Researcher: The target is chlorophyll synthase from Tetraselmis sp. GSL018.

Target sequence: MYGEQGAKWTTVLMTDIPQLLAAAYLLGFREQPAHAALVTACVLVQMVIQRRLLFHGDILDNDVAYMAQSNPFMCLAIYVVTVAVSGPR

Starting minibinder: PSNEELLDLLFDQMREQLLDMAENIDDPEEFLRGLRGRLEAIIPNFIYGFVAAADLSPEEKEKAAEFMLKAADKIFEIIDEVIEIEKAKKN

Modelled complex:
């Protein structure tokens, strides 16, 4: 483990990559543009929040602040993916 | 923008994330090699679980898993690219 910052980056990347794979599925395999656009937007917003919070130099004591800003978009992305894959075409 | 262009945008953003992260980790090459190993263990299980939940025929599920594994290969290529960049900085 690379200290607290490495642990936080591991957590962030372990949440980002499955969402990116789900977006790839919707964009490239399923061809559901509305769902794909929503998931893509959610993932991009999460990445922006991650870059803002993690690139200002300090490990934010603010797992809570990161989660509060990022988690709604993650939850929306999961919901949209769940609807897209569970429902019909 | 086309679906392929949106995918390229997402992969480009992931690359930028990894490069920016590397500026904030003491030994980014070693960190990324460890991350790659953990992802190799996790991603196939995620993909097969994801595909199993989809409303697809068995034949379509096989093709979906194949597609998603190829997308994961692109992610591994990006990680390997950043590893090589960081390795070159040490030399």
């Amino acid at each position: 483990m690379y200290g607290e910052q490495g642990a936080k980056w591991t957590t962030v990347l372990m949440t980002d990559i499955p969402q990116l794979l789900a977006a790839a599925y919707l964009l490239g395999f399923r061809e559901q543009p509305a769902h794909a656009a929503l998931v893509t937007a959610c993932v991009l917003v999460q990445m922006v929040i991650q870059r803002r919070l993690l690139f200002h130099g300090d490990i934010l004591d603010n797992d809570v602040a990161y989660m509060a800003q990022s988690n709604p978009f993650m939850c929306l992305a999961i919901y949209v993916v769940t609807v897209a894959v569970s429902g019909p075409r | 923008p086309s679906n392929e262009e949106l995918l390229d945008l997402l992969f480009d953003q992931m690359r930028e994330q990894l490069l920016d992260m590397a500026e904030n980790i003491d030994d980014p090459e070693e960190f990324l090699r460890g991350l790659r190993g953990r992802l190799e263990a996790i991603i196939p299980n995620f993909i097969y679980g994801f595909v199993a939940a989809a409303d697809l025929s068995p034949e379509e599920k096989e093709k979906a898993a194949e597609f998603m594994l190829k997308a994961a290969d692109k992610i591994f290529e990006i990680i390997d690219e950043v590893i090589e960049i960081e390795k070159a900085k040490k030399n």

All structures and changes in binding here are predicted, not measured.

Does binding survive valine in place of the binder's Phe31, with isoleucine in place of Phe76?

Modeller: Yes, predicted binding improves, and both changes carry forward. In helix 2, Phe31 touches the target's Tyr2, Gly6 and Trp9; valine keeps only Gly6. Position 76, in helix 3, makes no steady contact either way. Other contacts shift, but nothing clearly explains the gain.

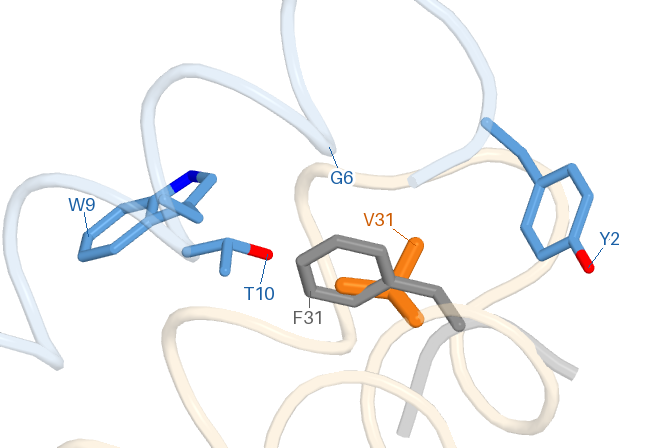
Valine in place of Phe31 near target Tyr2, Gly6 and Trp9, with the old side chain gray, the new orange and target residues blue. Each close-up shows one of several predicted models, with close polar atoms joined by dashes; the text goes by what most predictions agree on, which may be fewer bonds.

Researcher: Do aspartate in place of Glu40 and glutamine in place of Met68 raise affinity?

Modeller: Yes, predicted affinity improves, and both stay. Position 40, in helix 2, remains off the interface. In helix 3, glutamine keeps methionine's packing against the target's Tyr25 but not Leu21. Neither change can be credited alone.

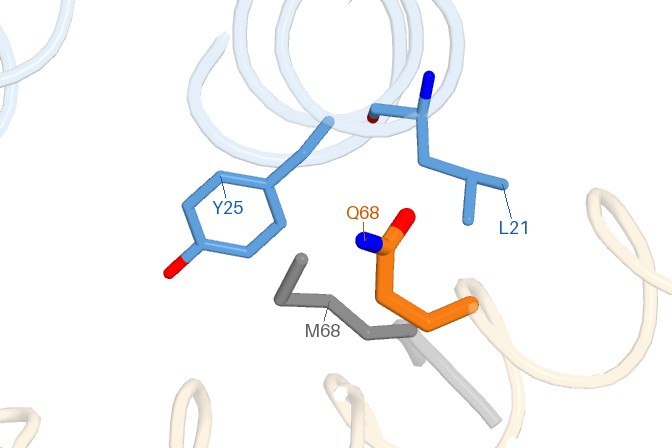
Glutamine in place of Met68, near target Leu21 and Tyr25.

Researcher: Which way does binding move with phenylalanine in place of Gln17?

Modeller: Upward in the prediction, making this the best design so far. In helix 1, glutamine hydrogen-bonds to the target's Met47, Gln50 and Arg51 and touches Phe55. Phenylalanine packs against all of them, plus Trp9 and Leu13. Filling this largely hydrophobic pocket apparently outweighs the lost hydrogen bonds.

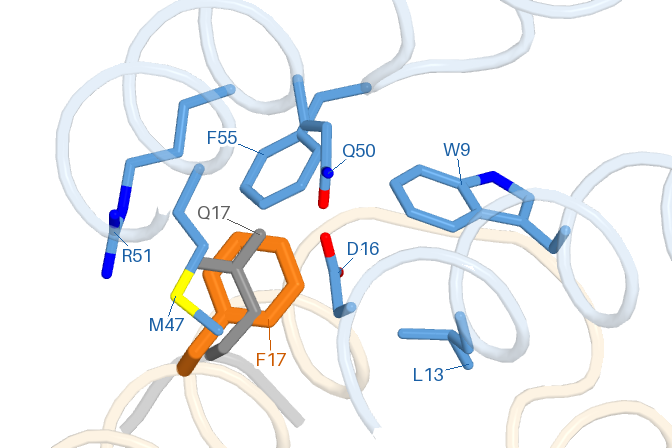
Phenylalanine in place of Gln17, among target Trp9, Leu13, Met47 and Phe55.

Researcher: Is methionine in place of Leu7, with tyrosine in place of Asp20, bad news?

Modeller: Yes, predicted binding is far weaker. Both sit in helix 1. Methionine keeps the target's Leu27 but loses Ala24, while tyrosine reduces a salt bridge with the target's Arg51 to mere packing. Either could be responsible.

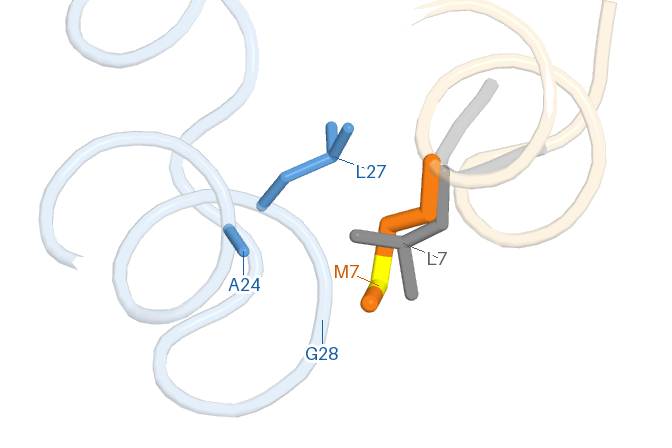
Methionine in place of Leu7, near target Ala24 and Leu27.

Researcher: Does binding survive tyrosine in place of Gln13 and glutamate in place of Phe67?

Modeller: No, it is predicted to weaken sharply. Tyrosine, in helix 1, adds contacts with the target's Met47 and Arg51. But helix 3's Phe67 covers the target's Ala24, Tyr25, Gly28 and Phe29, and glutamate abandons them all, probably because charge suits that greasy patch poorly.

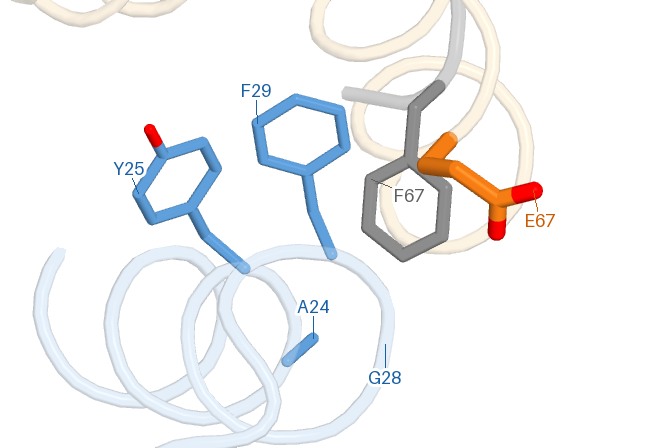
Glutamate in place of Phe67, near target Ala24, Tyr25, Gly28 and Phe29.

Researcher: Are arginine in place of Leu6 and serine in place of Phe17 a gain?

Modeller: No, computed affinity falls steeply. Arginine, early in helix 1, still touches the target's Leu27 and adds Pro33. Little serine reaches only the target's Met47, so the emptied pocket is the likelier cause.

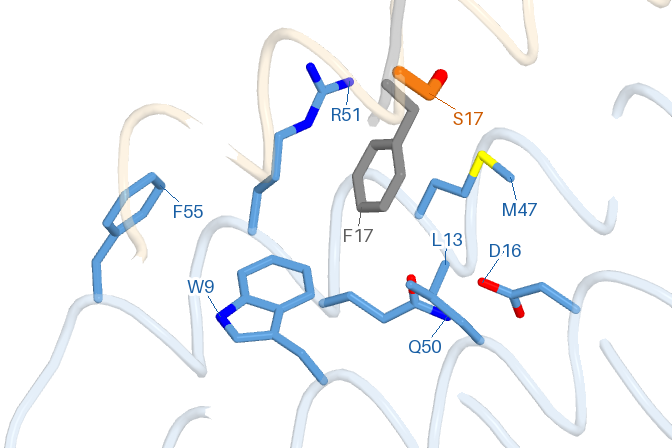
Serine in place of Phe17, among target Trp9, Met47 and Phe55.

Researcher: Where does binding go with aspartate in place of Glu60 and valine in place of Ala64?

Modeller: Far downward, by prediction. In helix 3, the shorter aspartate loses the salt bridge to the target's Arg89. Valine adds the target's Tyr25 to alanine's contact with Phe29, but Phe67 loses that same tyrosine, which may indicate crowding.

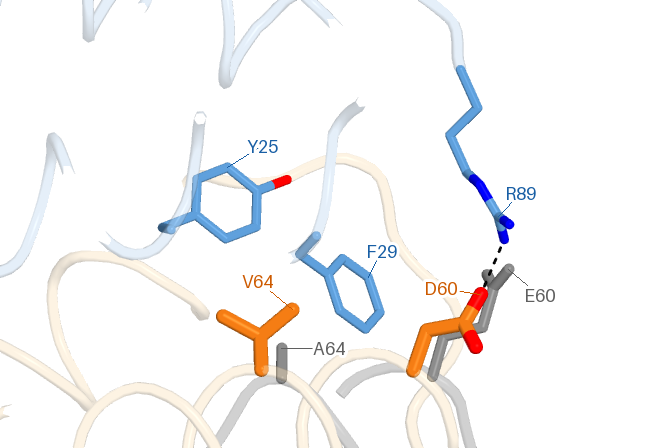
Valine in place of Ala64 and aspartate in place of Glu60, near target Tyr25, Phe29 and Arg89.

Researcher: Is tyrosine in place of Asp20 bad news on its own?

Modeller: Yes, modelled binding drops heavily. The ring touches the target's Trp9 and Arg51 but gives up Phe55 and the salt bridge. Charge pairing appears to matter here, and this change could account for the earlier loss alongside methionine at 7.

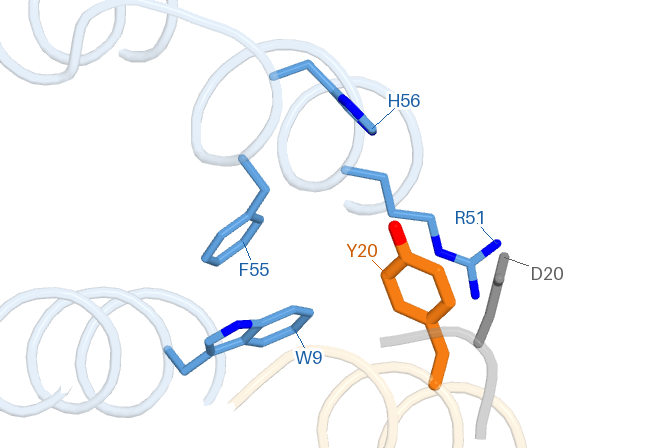
Tyrosine in place of Asp20, near target Trp9, Arg51 and Phe55.

Researcher: Does binding withstand lysine in place of Leu7 and asparagine in place of Met21?

Modeller: No, it is predicted to be much weaker. Lysine loses the target's Leu27, and asparagine, late in helix 1, loses Leu13. The binder's Phe17 and Asp20 also part from the target's Phe55. Both changes put polar groups against hydrophobic surface, a plausible cost.

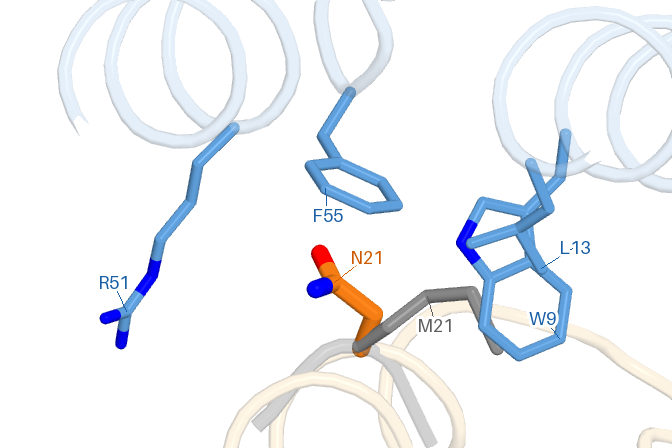
Asparagine in place of Met21, near target Trp9, Leu13 and Phe55.

Researcher: Do glutamine in place of Glu60 and isoleucine in place of Phe67 increase affinity?

Modeller: No, expected affinity falls greatly, and the binder shifts position. Glutamine trades the salt bridge for contact with the target's Phe29. Isoleucine keeps the target's Gly28 and Phe29 but misses Ala24 and Tyr25, suggesting that hydrophobicity without a broad ring is insufficient.

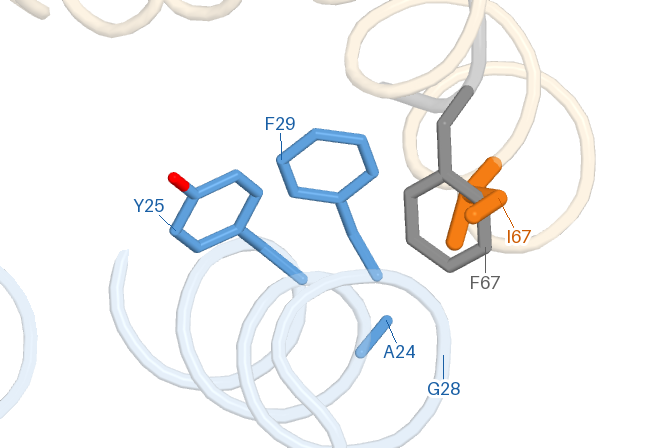
Isoleucine in place of Phe67, near target Ala24, Tyr25, Gly28 and Phe29.

Researcher: Which direction does binding take with methionine in place of Leu6 and leucine in place of Glu60?

Modeller: Neither: the prediction is about level, so the best design so far stands. Methionine preserves hydrophobic contact with the target's Leu27. Leucine only grazes the target's Phe29, so the lost salt bridge looks dispensable.

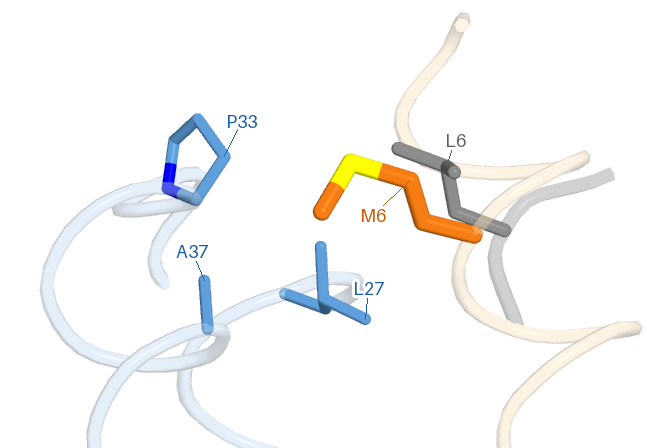
Methionine in place of Leu6, near target Leu27.

Researcher: Is valine in place of Ile75 bad news?

Modeller: No, it is roughly neutral in the prediction, and is not kept. The shorter helix 3 side chain holds the target's Ile17 and releases Leu21, apparently a minor contact.

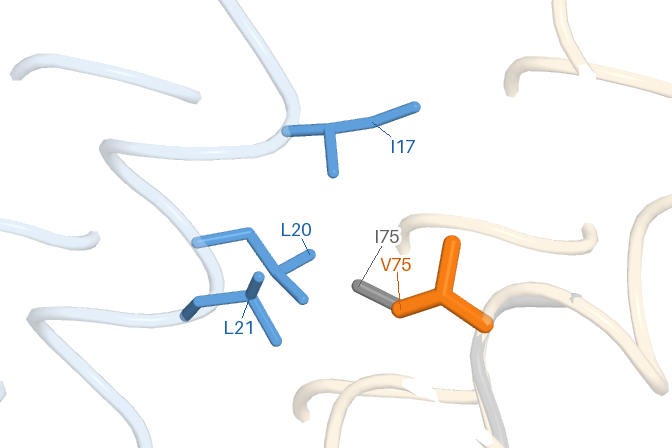
Valine in place of Ile75, near target Ile17 and Leu21.

Researcher: Does binding survive phenylalanine in place of Leu56?

Modeller: Yes, predicted binding is about the same, so leucine stays. From the loop before helix 3, leucine brushes the target's Tyr25, Arg30 and Arg89. Phenylalanine rests against the target's Phe29 and Arg89, with no evident benefit.

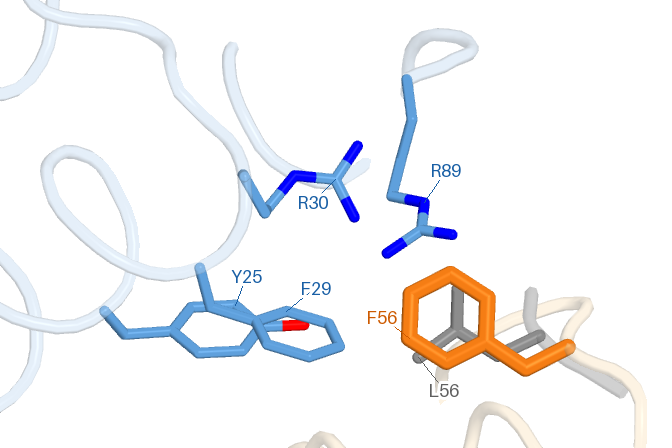
Phenylalanine in place of Leu56, near target Phe29 and Arg89.

Researcher: Is glutamine in place of Glu60, alone, a gain?

Modeller: No, computed affinity is essentially unchanged, and glutamate stays. The neutral amide gives up the salt bridge to the target's Arg89 without apparent cost. That points to isoleucine at 67 as the problem in the earlier pairing.

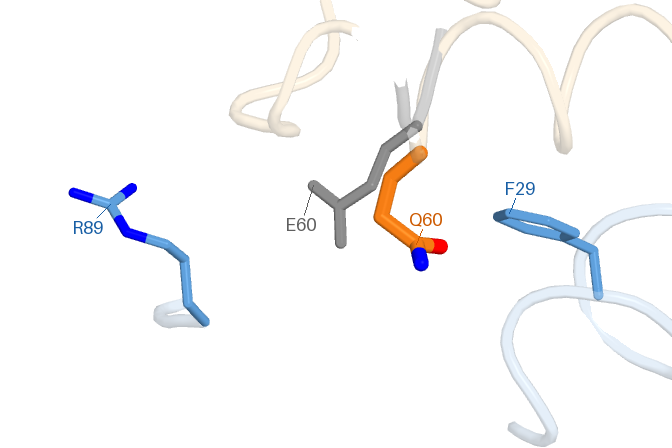
Glutamine in place of Glu60, near target Phe29 and Arg89.

Researcher: How does binding move with methionine in place of Leu39 and lysine in place of Glu60?

Modeller: Sharply downward, as modelled. In helix 2, methionine keeps the target's Ile17 but loses Met14. Lysine breaks the salt bridge, which alone seems harmless, but it might also repel the target's Arg89. This round cannot separate those effects.

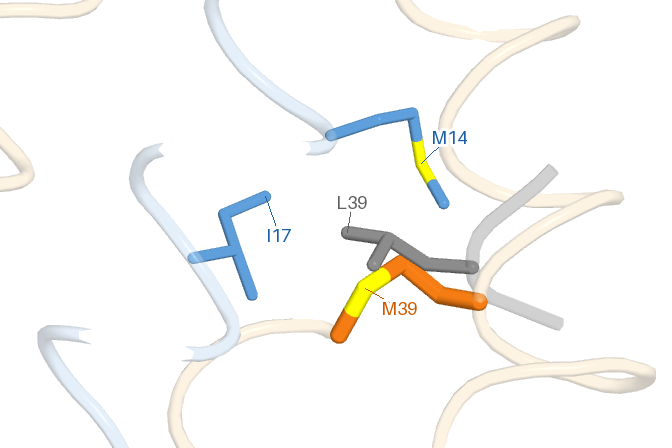
Methionine in place of Leu39, near target Met14 and Ile17.

Researcher: Is glutamate in place of Met21 bad news?

Modeller: Yes, predicted binding is much worse. Glutamate hydrogen-bonds to the target's Trp9 but loses Leu13 and Phe55, while the binder's Phe17 loses its hold on target Trp9 and Phe55. As with asparagine, a polar group seems to disrupt this hydrophobic cluster.

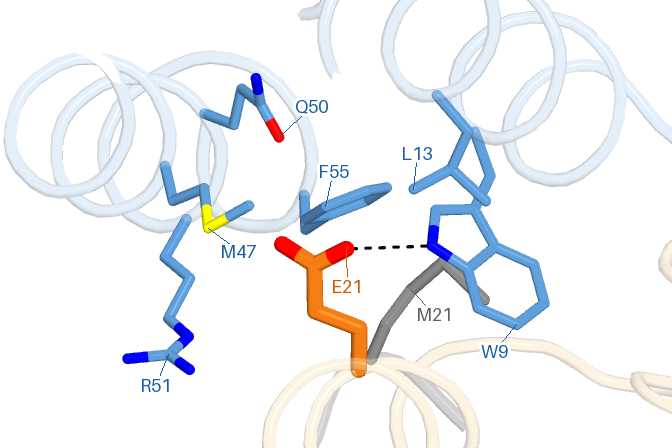
Glutamate in place of Met21, near target Trp9, Leu13 and Phe55.

Researcher: Does binding survive asparagine in place of Phe17 and leucine in place of Phe50?

Modeller: No, it weakens greatly in the prediction. Leucine, in helix 2, still touches the target's Tyr25. Asparagine contacts the target's Met47 and hydrogen-bonds to Arg51 but leaves most of the pocket unfilled, probably the larger cost.

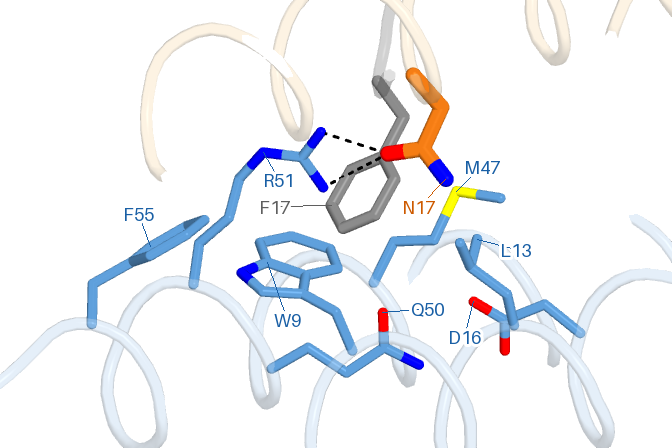
Asparagine in place of Phe17, among target Trp9, Met47, Arg51 and Phe55.

Researcher: Do lysine in place of Leu6 and methionine in place of Phe17 raise affinity?

Modeller: No, predicted affinity is far lower. Lysine still touches the target's Leu27, though the binder's Asn3 loses its hydrogen bond there. Methionine reaches the target's Leu13, Asp16, Leu20 and Met47 but misses Trp9, Gln50, Arg51 and Phe55. A flexible chain may substitute poorly for the ring, though lysine could contribute.

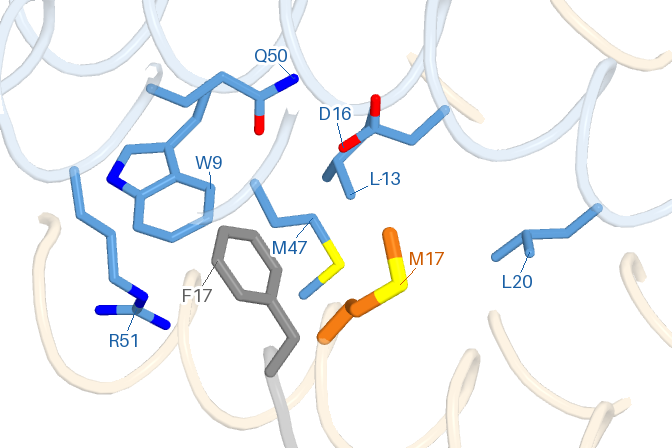
Methionine in place of Phe17, among target Trp9, Leu13, Leu20 and Met47.

Researcher: Which design is best overall?

Modeller: The one from the third round, carrying Phe17, Val31, Asp40, Gln68 and Ile76. Its modelled interface is confident, and it is predicted to bind far better than the start.

Final sequence: PSNEELLDLLFDQMREFLLDMAENIDDPEEVLRGLRGRLDAIIPNFIYGFVAAADLSPEEKEKAAEFQLKAADKIIEIIDEVIEIEKAKKN

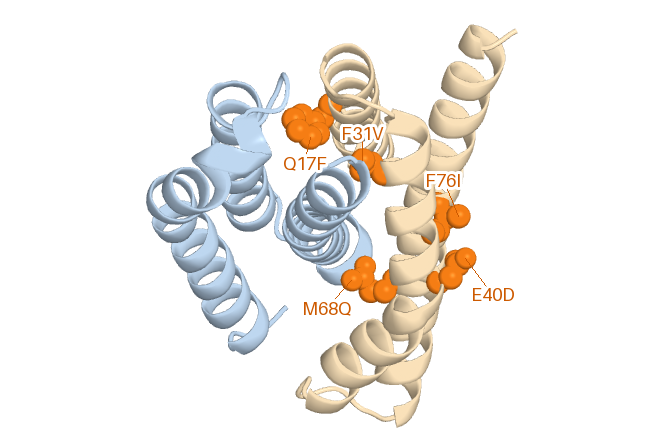
The final complex, with the target pale blue, the binder pale orange and side chains that differ from the start as orange spheres.

Researcher: What does this target want from a binder?

Modeller: The predictions favor a hydrophobic face with one well-placed charge. The clearest evidence is in helix 1: aromatic Phe17 and nonpolar Met21 against the target's Trp9, Leu13 and Phe55, and acidic Asp20 paired with the target's Arg51. Paired changes also suggest keeping the ring of Phe67 over the target's Ala24, Tyr25, Gly28 and Phe29. Binder leucines 7, 10, 35 and 39 supply further nonpolar packing, though none is tested alone.

There is latitude at binder positions 56 and 75, and for glutamine or leucine at 60. The predictions disfavor polar residues at 17, 21 and 67 and tyrosine at 20. Less certainly, avoid extra bulk at 64, aspartate or lysine at 60, and positive charge at 6 or 7.